Scientist: The target is a Lachnospiraceae dinitrogenase iron-molybdenum cofactor biosynthesis domain-containing protein: MKKIAITVNNENDNIYWQFGHCPRFKVFEVNDENHIVSYGYLPAGDDQGGQKLEAMVQNDVSVIISEGMGPGVVDKIEEEGLSIDVYAGVKGKADDAIIKYLAGMLEDDLLTVH

The starting antibody Fv, numbered sequentially along each chain, is: VH: EVQLVESGGGLVQPKGSLKLSCAASGFTFSKREFNWVRQAPGKGLEWVARIGPKTNNYVTYYADSVKDRFTISRDDSQSMLYLQMNNLKTEDTAMYYCVRGIAGYWGQGTSVTVSS VL: DIQMTQSPASLSASVGETVTITCRASGNIGYNLAWFQQKQGKSPQLLVYNAFDLADGVPSRFSGSGSGTQYSLKINSLQPEDFGSYYCQHGYTLPLTFGGGTKLEIK

Folding the sequences together gives this model.
């Protein structure tokens, strides 16, 4: 069982441009055969990127998918040895991204970290 | 630019052992899931084994035909995937491919022939 | 285990024709189906995943369709570079299983 959190805007499931300012996450729960067994939304509020990252840890999230990711958050994951993989530079709909991720077709670009 | 390059194939006798390698480049290896898939000469494709990333505790799965004889492993620091094959049988004769994800990118394969 | 039955086993067609290859799964696979092309002496190359989605760089003359246990790959306006073998694969449960293949030959 693993959880994948995708930044989404409030009005639809389009991927939000920035992890640190995203209003919520769409969180997918996936079994060991890569089946989506459930999903839900986690409100992010006005918390800063570091607090959002702490929320990911508290909710046992192991994968974060976003278009933008602040350098401080990336550095904190590395410095603290957090068991979280990041896919940055991802655009479009959350539901398309999760399908690509599970198929091994989701590319990332850490150079788009903002 | 995603590249997967298998190596370590060859001719081996029944009950022998062989270790295959897959060198990966052009992507972040440590966060990807990998599979081995094989193809016997003139035959179809058969899934062999899977290994998850560190964030999934490196969980492994095996086809029944190779369980307890084959061991999939990885070295994230070297971006290498491995398949240790023990107690080889003639029916293990195949081209072996490393694959990123379920259906993702495939290497060019390495040939294993098990013959006396 | 889920078995994949692929048909036809071989197919002969002319450049410009439209062909369809089918796969039937022995159980529901929830759109977890991929199509691969394998040219002689080469590794398989992904064409379609999730039953409908074209892999990057795959021409739009390829399309996938289906639901439940029945899936198809359609190739419109066949080109000389399209001949070779085609395989379907489900990714729904372990073991992952592949169809028996379709050899597409240019008439």

Colleague: All structures and binding effects here are computed predictions, not measurements.

Scientist: What happens with heavy T28H and light T93R?

Colleague: Predicted affinity is higher, and this mutant becomes the current lead. Heavy T28 has no stable contact, whereas histidine hydrogen-bonds to target D108 and the V113 backbone and rests against L110 and V113. Light R93 turns simple packing with target E33 into a salt bridge. Either swap could account for the gain.

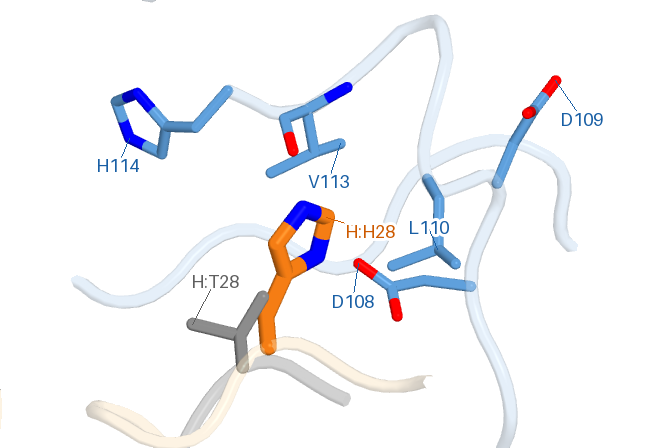
Heavy T28H near target D108, L110 and V113, with the old side chain gray, the new one orange and target residues blue. The close-ups each come from a single predicted structure, whose polar contacts are dashed; the description keeps to bonds found in a majority of the models.

Scientist: What about heavy R100H with heavy Y105K?

Colleague: Predicted affinity is much lower. In the current lead, heavy R100 forms a salt bridge with target E107 and bonds to the G104 backbone, while heavy Y105 bonds to E107 and lies against target M105. The mutant has no reliable pose, perhaps because it disrupts this network.

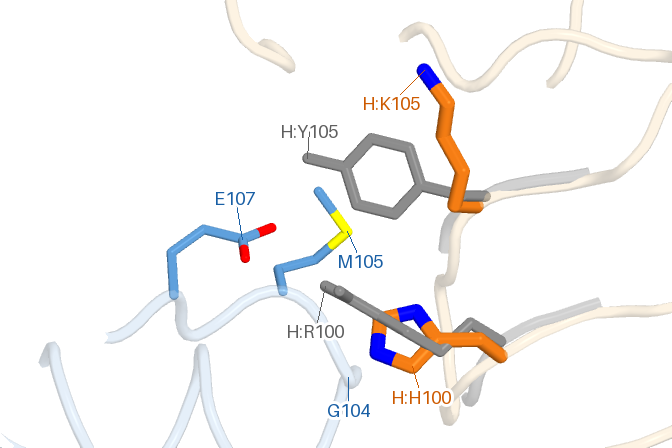
Heavy R100H and Y105K overlaid on the earlier pose, beside target G104, M105 and E107.

Scientist: And heavy H28T with light Y92D?

Colleague: It has lower predicted affinity. Threonine gives up the histidine's hydrogen bonds, and aspartate only grazes target H35, where light Y92 packs and bonds through its backbone. A hydrogen bond gained between heavy E33 and target N34 apparently cannot compensate.

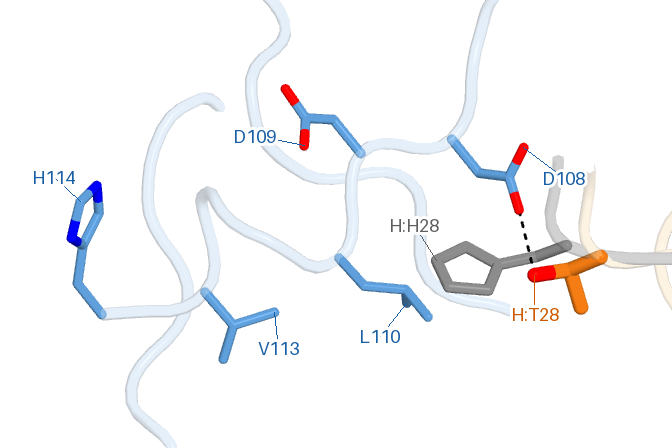
Heavy H28T beside target D108, L110 and V113.

Scientist: How do heavy F27Y and R32G fare?

Colleague: Predicted affinity is far lower, with no dependable placement. Heavy F27 only brushes target L110, but heavy R32 forms salt bridges with target E107 and D108, contacts Y87 and bonds to the L106 backbone. Removing that arginine seems the likelier cause.

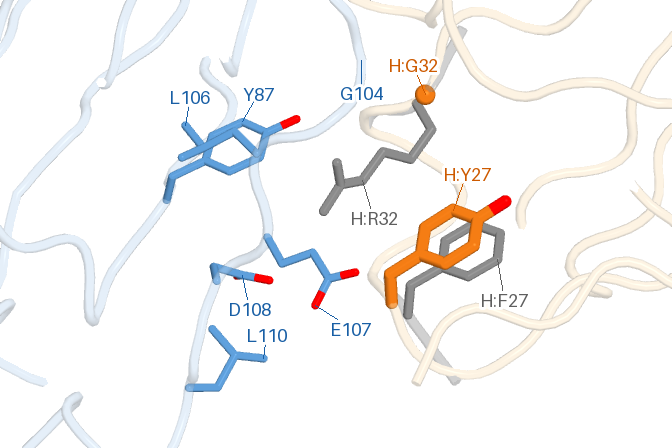
Heavy R32G and F27Y with target Y87, L106, E107, D108 and L110.

Scientist: Suppose the swaps are light Y92E and R93K?

Colleague: Then predicted affinity is lower. Glutamate keeps the contacts with target H35 and adds a hydrogen bond, while lysine touches target E33 without the arginine's salt bridge. Keeping a positive charge does not guarantee keeping an ion pair.

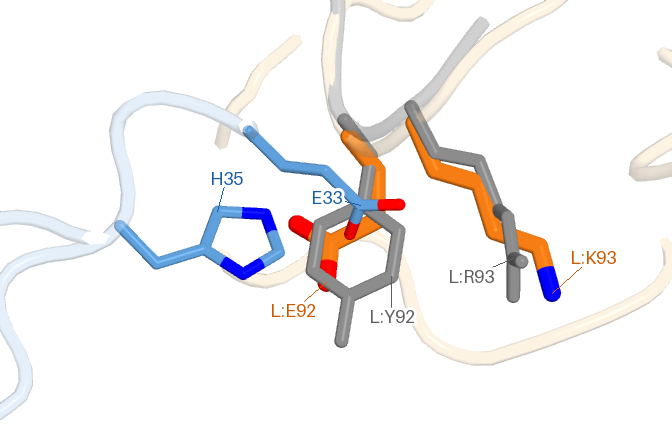
Light Y92E and R93K beside target E33 and H35.

Scientist: What does heavy Y105P with light Y49H do?

Colleague: It sends predicted affinity much lower and leaves the pose uncertain. Proline cannot supply the tyrosine's hydrogen bond to target E107. Light Y49, a framework residue, covers target K100, A103 and M105, which a smaller, more polar ring may do less well.

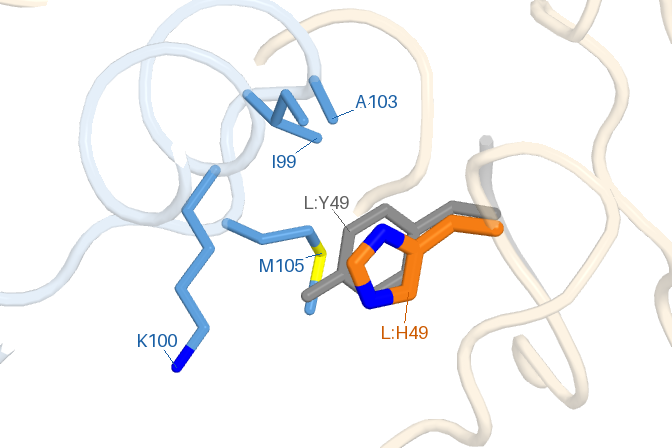
Light Y49H overlaid on the earlier pose, near target I99, K100, A103 and M105.

Scientist: How about heavy T55S and R100K?

Colleague: Predicted affinity is far lower, although both swaps are conservative. Heavy T55 normally sits against target S83, I84 and D85. No trustworthy pose emerges, but lysine may be unable to engage both target E107 and the G104 backbone as arginine's broad tip does.

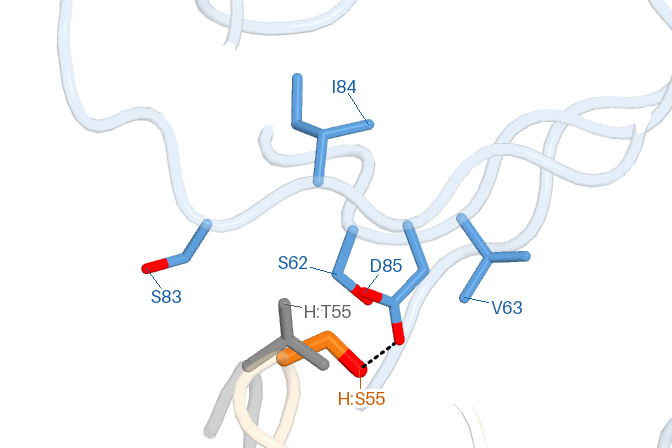
Heavy T55S near target S83, I84 and D85.

Scientist: And heavy K31F with heavy R100Y?

Colleague: Much lower predicted affinity, without a settled pose. Heavy K31 pairs with target D108, bonds to V86 and Y87, and packs against D85 and Y87. Together the swaps remove positive charges facing target D108 and E107, a plausible cost whose shares cannot be separated.

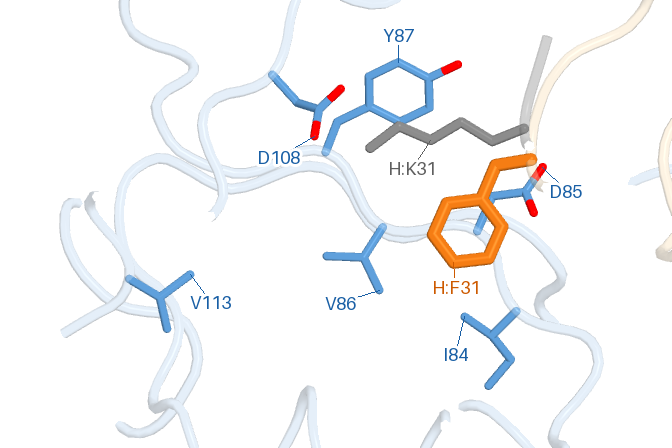
Heavy K31F among target D85, V86, Y87 and D108.

Scientist: What comes of heavy R32M and light Y49D?

Colleague: This mutant's predicted affinity is far lower, and its contacts are unresolved. Methionine cannot reproduce the salt bridges to target E107 and D108, and aspartate would put a charge where tyrosine covers the hydrophobic target M105. Either could be costly.

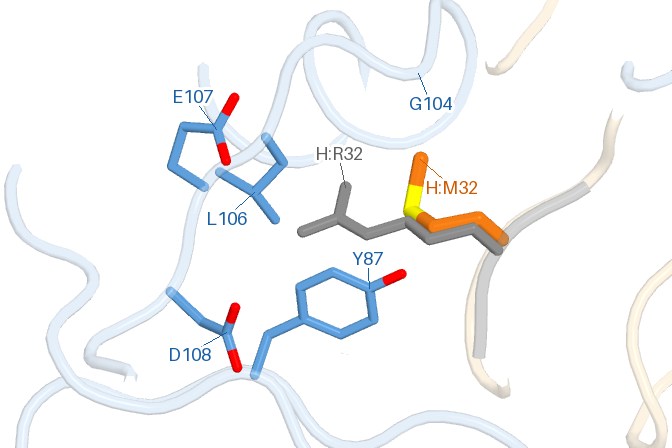
Heavy R32M overlaid on the earlier pose, near target Y87, L106, E107 and D108.

Scientist: What about light Y92R with light R93I?

Colleague: Predicted affinity is much lower here too, with no convincing pose. The ring against target H35 and the charge paired with target E33 both go. An arginine one position earlier does not appear to replace them.

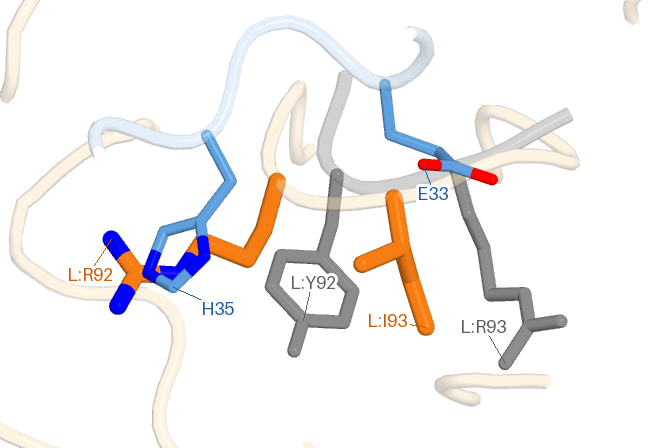
Light Y92R and R93I with target E33 and H35.

Scientist: And heavy F27L plus heavy G104F?

Colleague: They give far lower predicted affinity. Heavy F27 just skims target L110, and heavy G104 skims target A103 and M105, so lost contacts explain little. Phenylalanine might crowd the interface or distort the loop, but there is no reliable pose to check.

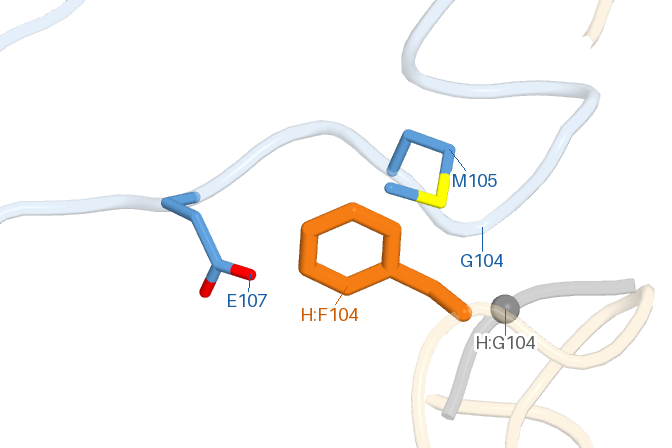
Heavy G104F overlaid on the earlier pose, beside target G104, M105 and E107.

Scientist: What if heavy H28T is paired with heavy T55S?

Colleague: Predicted affinity comes out lower. Heavy T28 loses the bonds to target D108 and V113 and hardly reaches L110. Serine retains the hydrogen bond to target D85 but loses the packing along S83 to D85, presumably for want of threonine's methyl group.

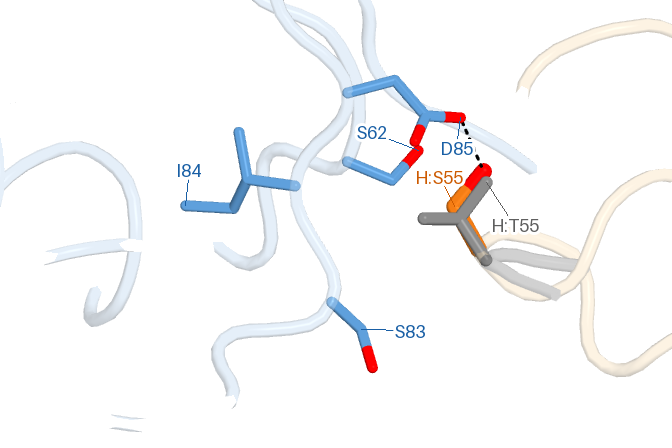
Heavy T55S beside target S62, S83, I84 and D85.

Scientist: What is the effect of heavy I102V and light Y49P?

Colleague: Predicted affinity is much lower, and the mutant cannot be placed with any certainty. Heavy I102 makes only glancing contact with target N34, L102 and A103. Proline removes the light Y49 ring from target K100, A103 and M105 and may strain the framework backbone, so it looks like the more disruptive swap, though valine could contribute.

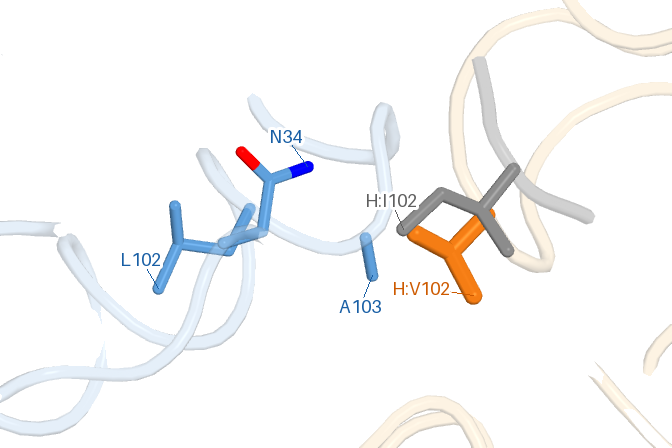
Heavy I102V near target N34, L102 and A103.

Scientist: How does heavy H28I with light Y92D compare?

Colleague: Its predicted affinity is lower than the current lead's. Isoleucine still packs against target L110 but loses the histidine's hydrogen bonds, and light D92 scarcely meets target H35. Heavy A103 and G104 gain backbone bonds to target A103, and light Y49 reaches target I99, seemingly too little to offset this.

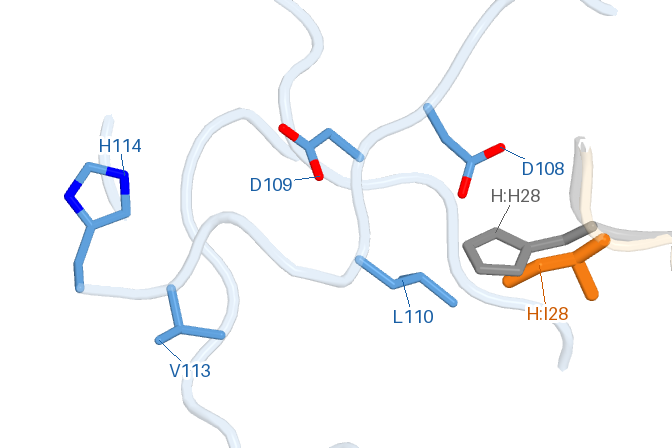
Heavy H28I beside target D108, L110 and V113.

Scientist: What about heavy G52R with light L94T?

Colleague: The pair gives higher predicted affinity, and both swaps join the current lead. Neither old residue has a lasting contact. Heavy R52 now hydrogen-bonds to target N34 and the D32 backbone, despite lying near the like charge of target K2, while light T94 only brushes target E33. Nearby, heavy R50 gains a salt bridge with target E33, heavy T55 bonds to target K2, and heavy R32 bonds to the target G104 backbone. Some contacts with target Y87 and S83 disappear, so the gain may reflect a wider resettling of the interface.

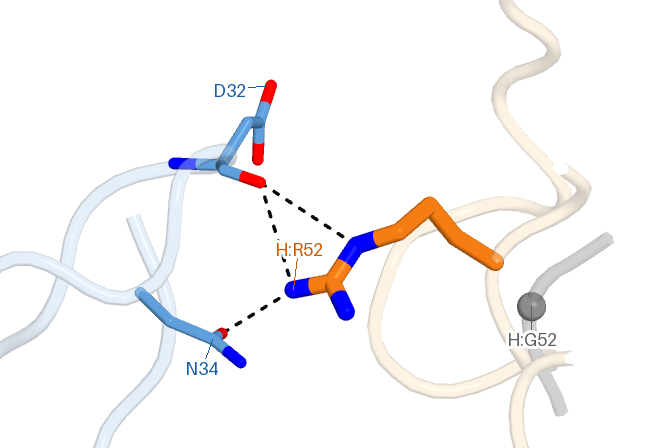
Heavy G52R with target D32 and N34.

Scientist: And heavy R50F with heavy G104N?

Colleague: Predicted affinity falls far lower, with the pose in doubt. Phenylalanine cannot keep heavy R50's salt bridge to target E33. Heavy G104 hardly meets target M105, but its place in the loop may need glycine's small size or flexibility, which would also fit the heavy G104F mutant.

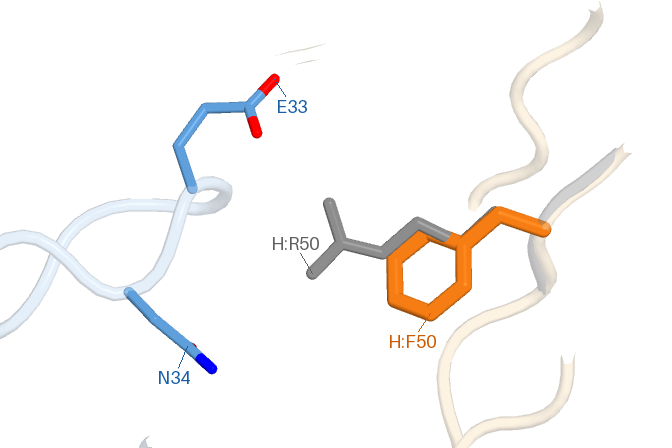
Heavy R50F overlaid on the earlier pose, beside target E33 and N34.

Scientist: How do heavy K31Y and G101E fare?

Colleague: Predicted affinity is higher, making this mutant the current lead. Tyrosine trades the lysine's salt bridge with target D108 for packing, while still lying against D85 and Y87 and bonding to the V86 backbone. Heavy E101 rests on target G104, where glycine has no persistent contact. Heavy H28 adds packing on target D108, heavy N56 bonds to target D32, and heavy Y61 meets target E33. These gains may outweigh the loss of heavy R32's salt bridge to target E107, heavy T55's packing on target K2 and light R93's packing on target E33. Neither swap can be credited alone.

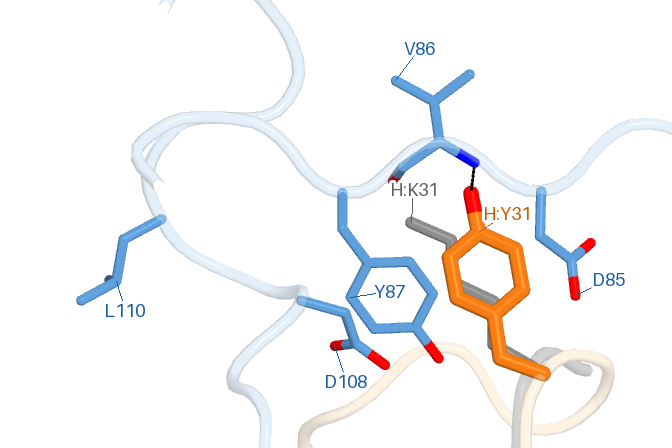
Heavy K31Y among target D85, V86, Y87 and D108.

Scientist: What happens with heavy R52I and E101Q?

Colleague: That mutant has much lower predicted affinity. Isoleucine loses the arginine's hydrogen bonds to target D32 and N34, and heavy T55 no longer bonds to target K2. Heavy E33 gains a bond to target N34, and light R93 and T94 pick up contacts with target E33, apparently without making up the difference. Glutamine packs against target G104 just as glutamate does, which points toward the missing arginine, although the charge at heavy 101 could matter too.

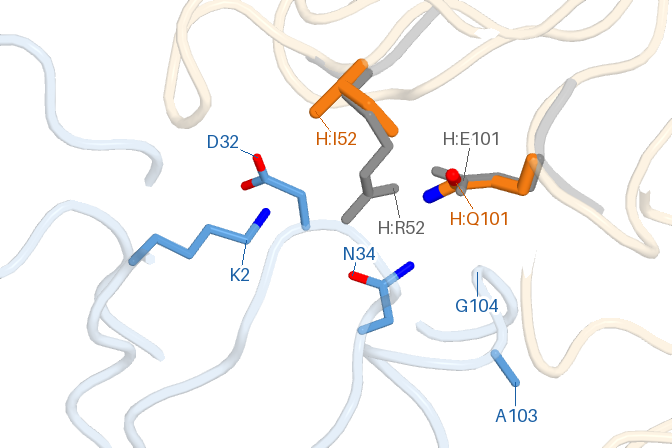
Heavy R52I and E101Q with target K2, D32, N34, A103 and G104.

Scientist: Which design is best overall?

Colleague: The current lead, carrying heavy T28H, K31Y, G52R and G101E with light T93R and L94T. Its predicted affinity is far higher than the starting design's, and its interface is modelled with confidence. Its sequence is: VH: EVQLVESGGGLVQPKGSLKLSCAASGFHFSYREFNWVRQAPGKGLEWVARIRPKTNNYVTYYADSVKDRFTISRDDSQSMLYLQMNNLKTEDTAMYYCVREIAGYWGQGTSVTVSS VL: DIQMTQSPASLSASVGETVTITCRASGNIGYNLAWFQQKQGKSPQLLVYNAFDLADGVPSRFSGSGSGTQYSLKINSLQPEDFGSYYCQHGYRTPLTFGGGTKLEIK

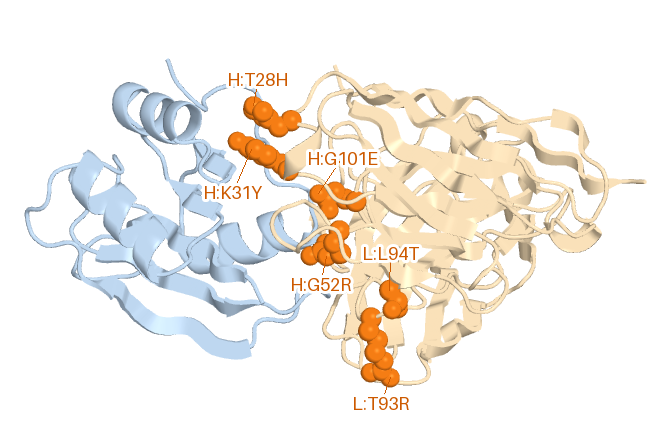
The whole final complex, with the target pale blue, the binder pale orange and side chains that differ from the start as orange spheres.

Scientist: So what does this target want from a binder?

Colleague: The predictions favor hydrogen-bond donors facing two acidic loops, with aromatic packing alongside. Around target D108, that means histidine at heavy 28, arginine at heavy 32, and a residue such as tyrosine at heavy 31 that can both pack and bond to the target V86 backbone. Around target D32, E33 and N34, it means arginines at heavy 50 and 52, supported by polar heavy T55 and N56 near target K2. Light L46 and Y49 cover target M105, and light Y92 holds target H35.

The predictions also favor keeping heavy R100, heavy Y105 and light R93. They are not among the final design's main contacts, but every mutant replacing one has lower predicted affinity. They argue against exchanging the interface arginines even for lysine, against acidic residues at light 92, against losing the ring of light Y49, and against enlarging heavy G104. Since the swaps all come in pairs, each preference at a single position remains an inference.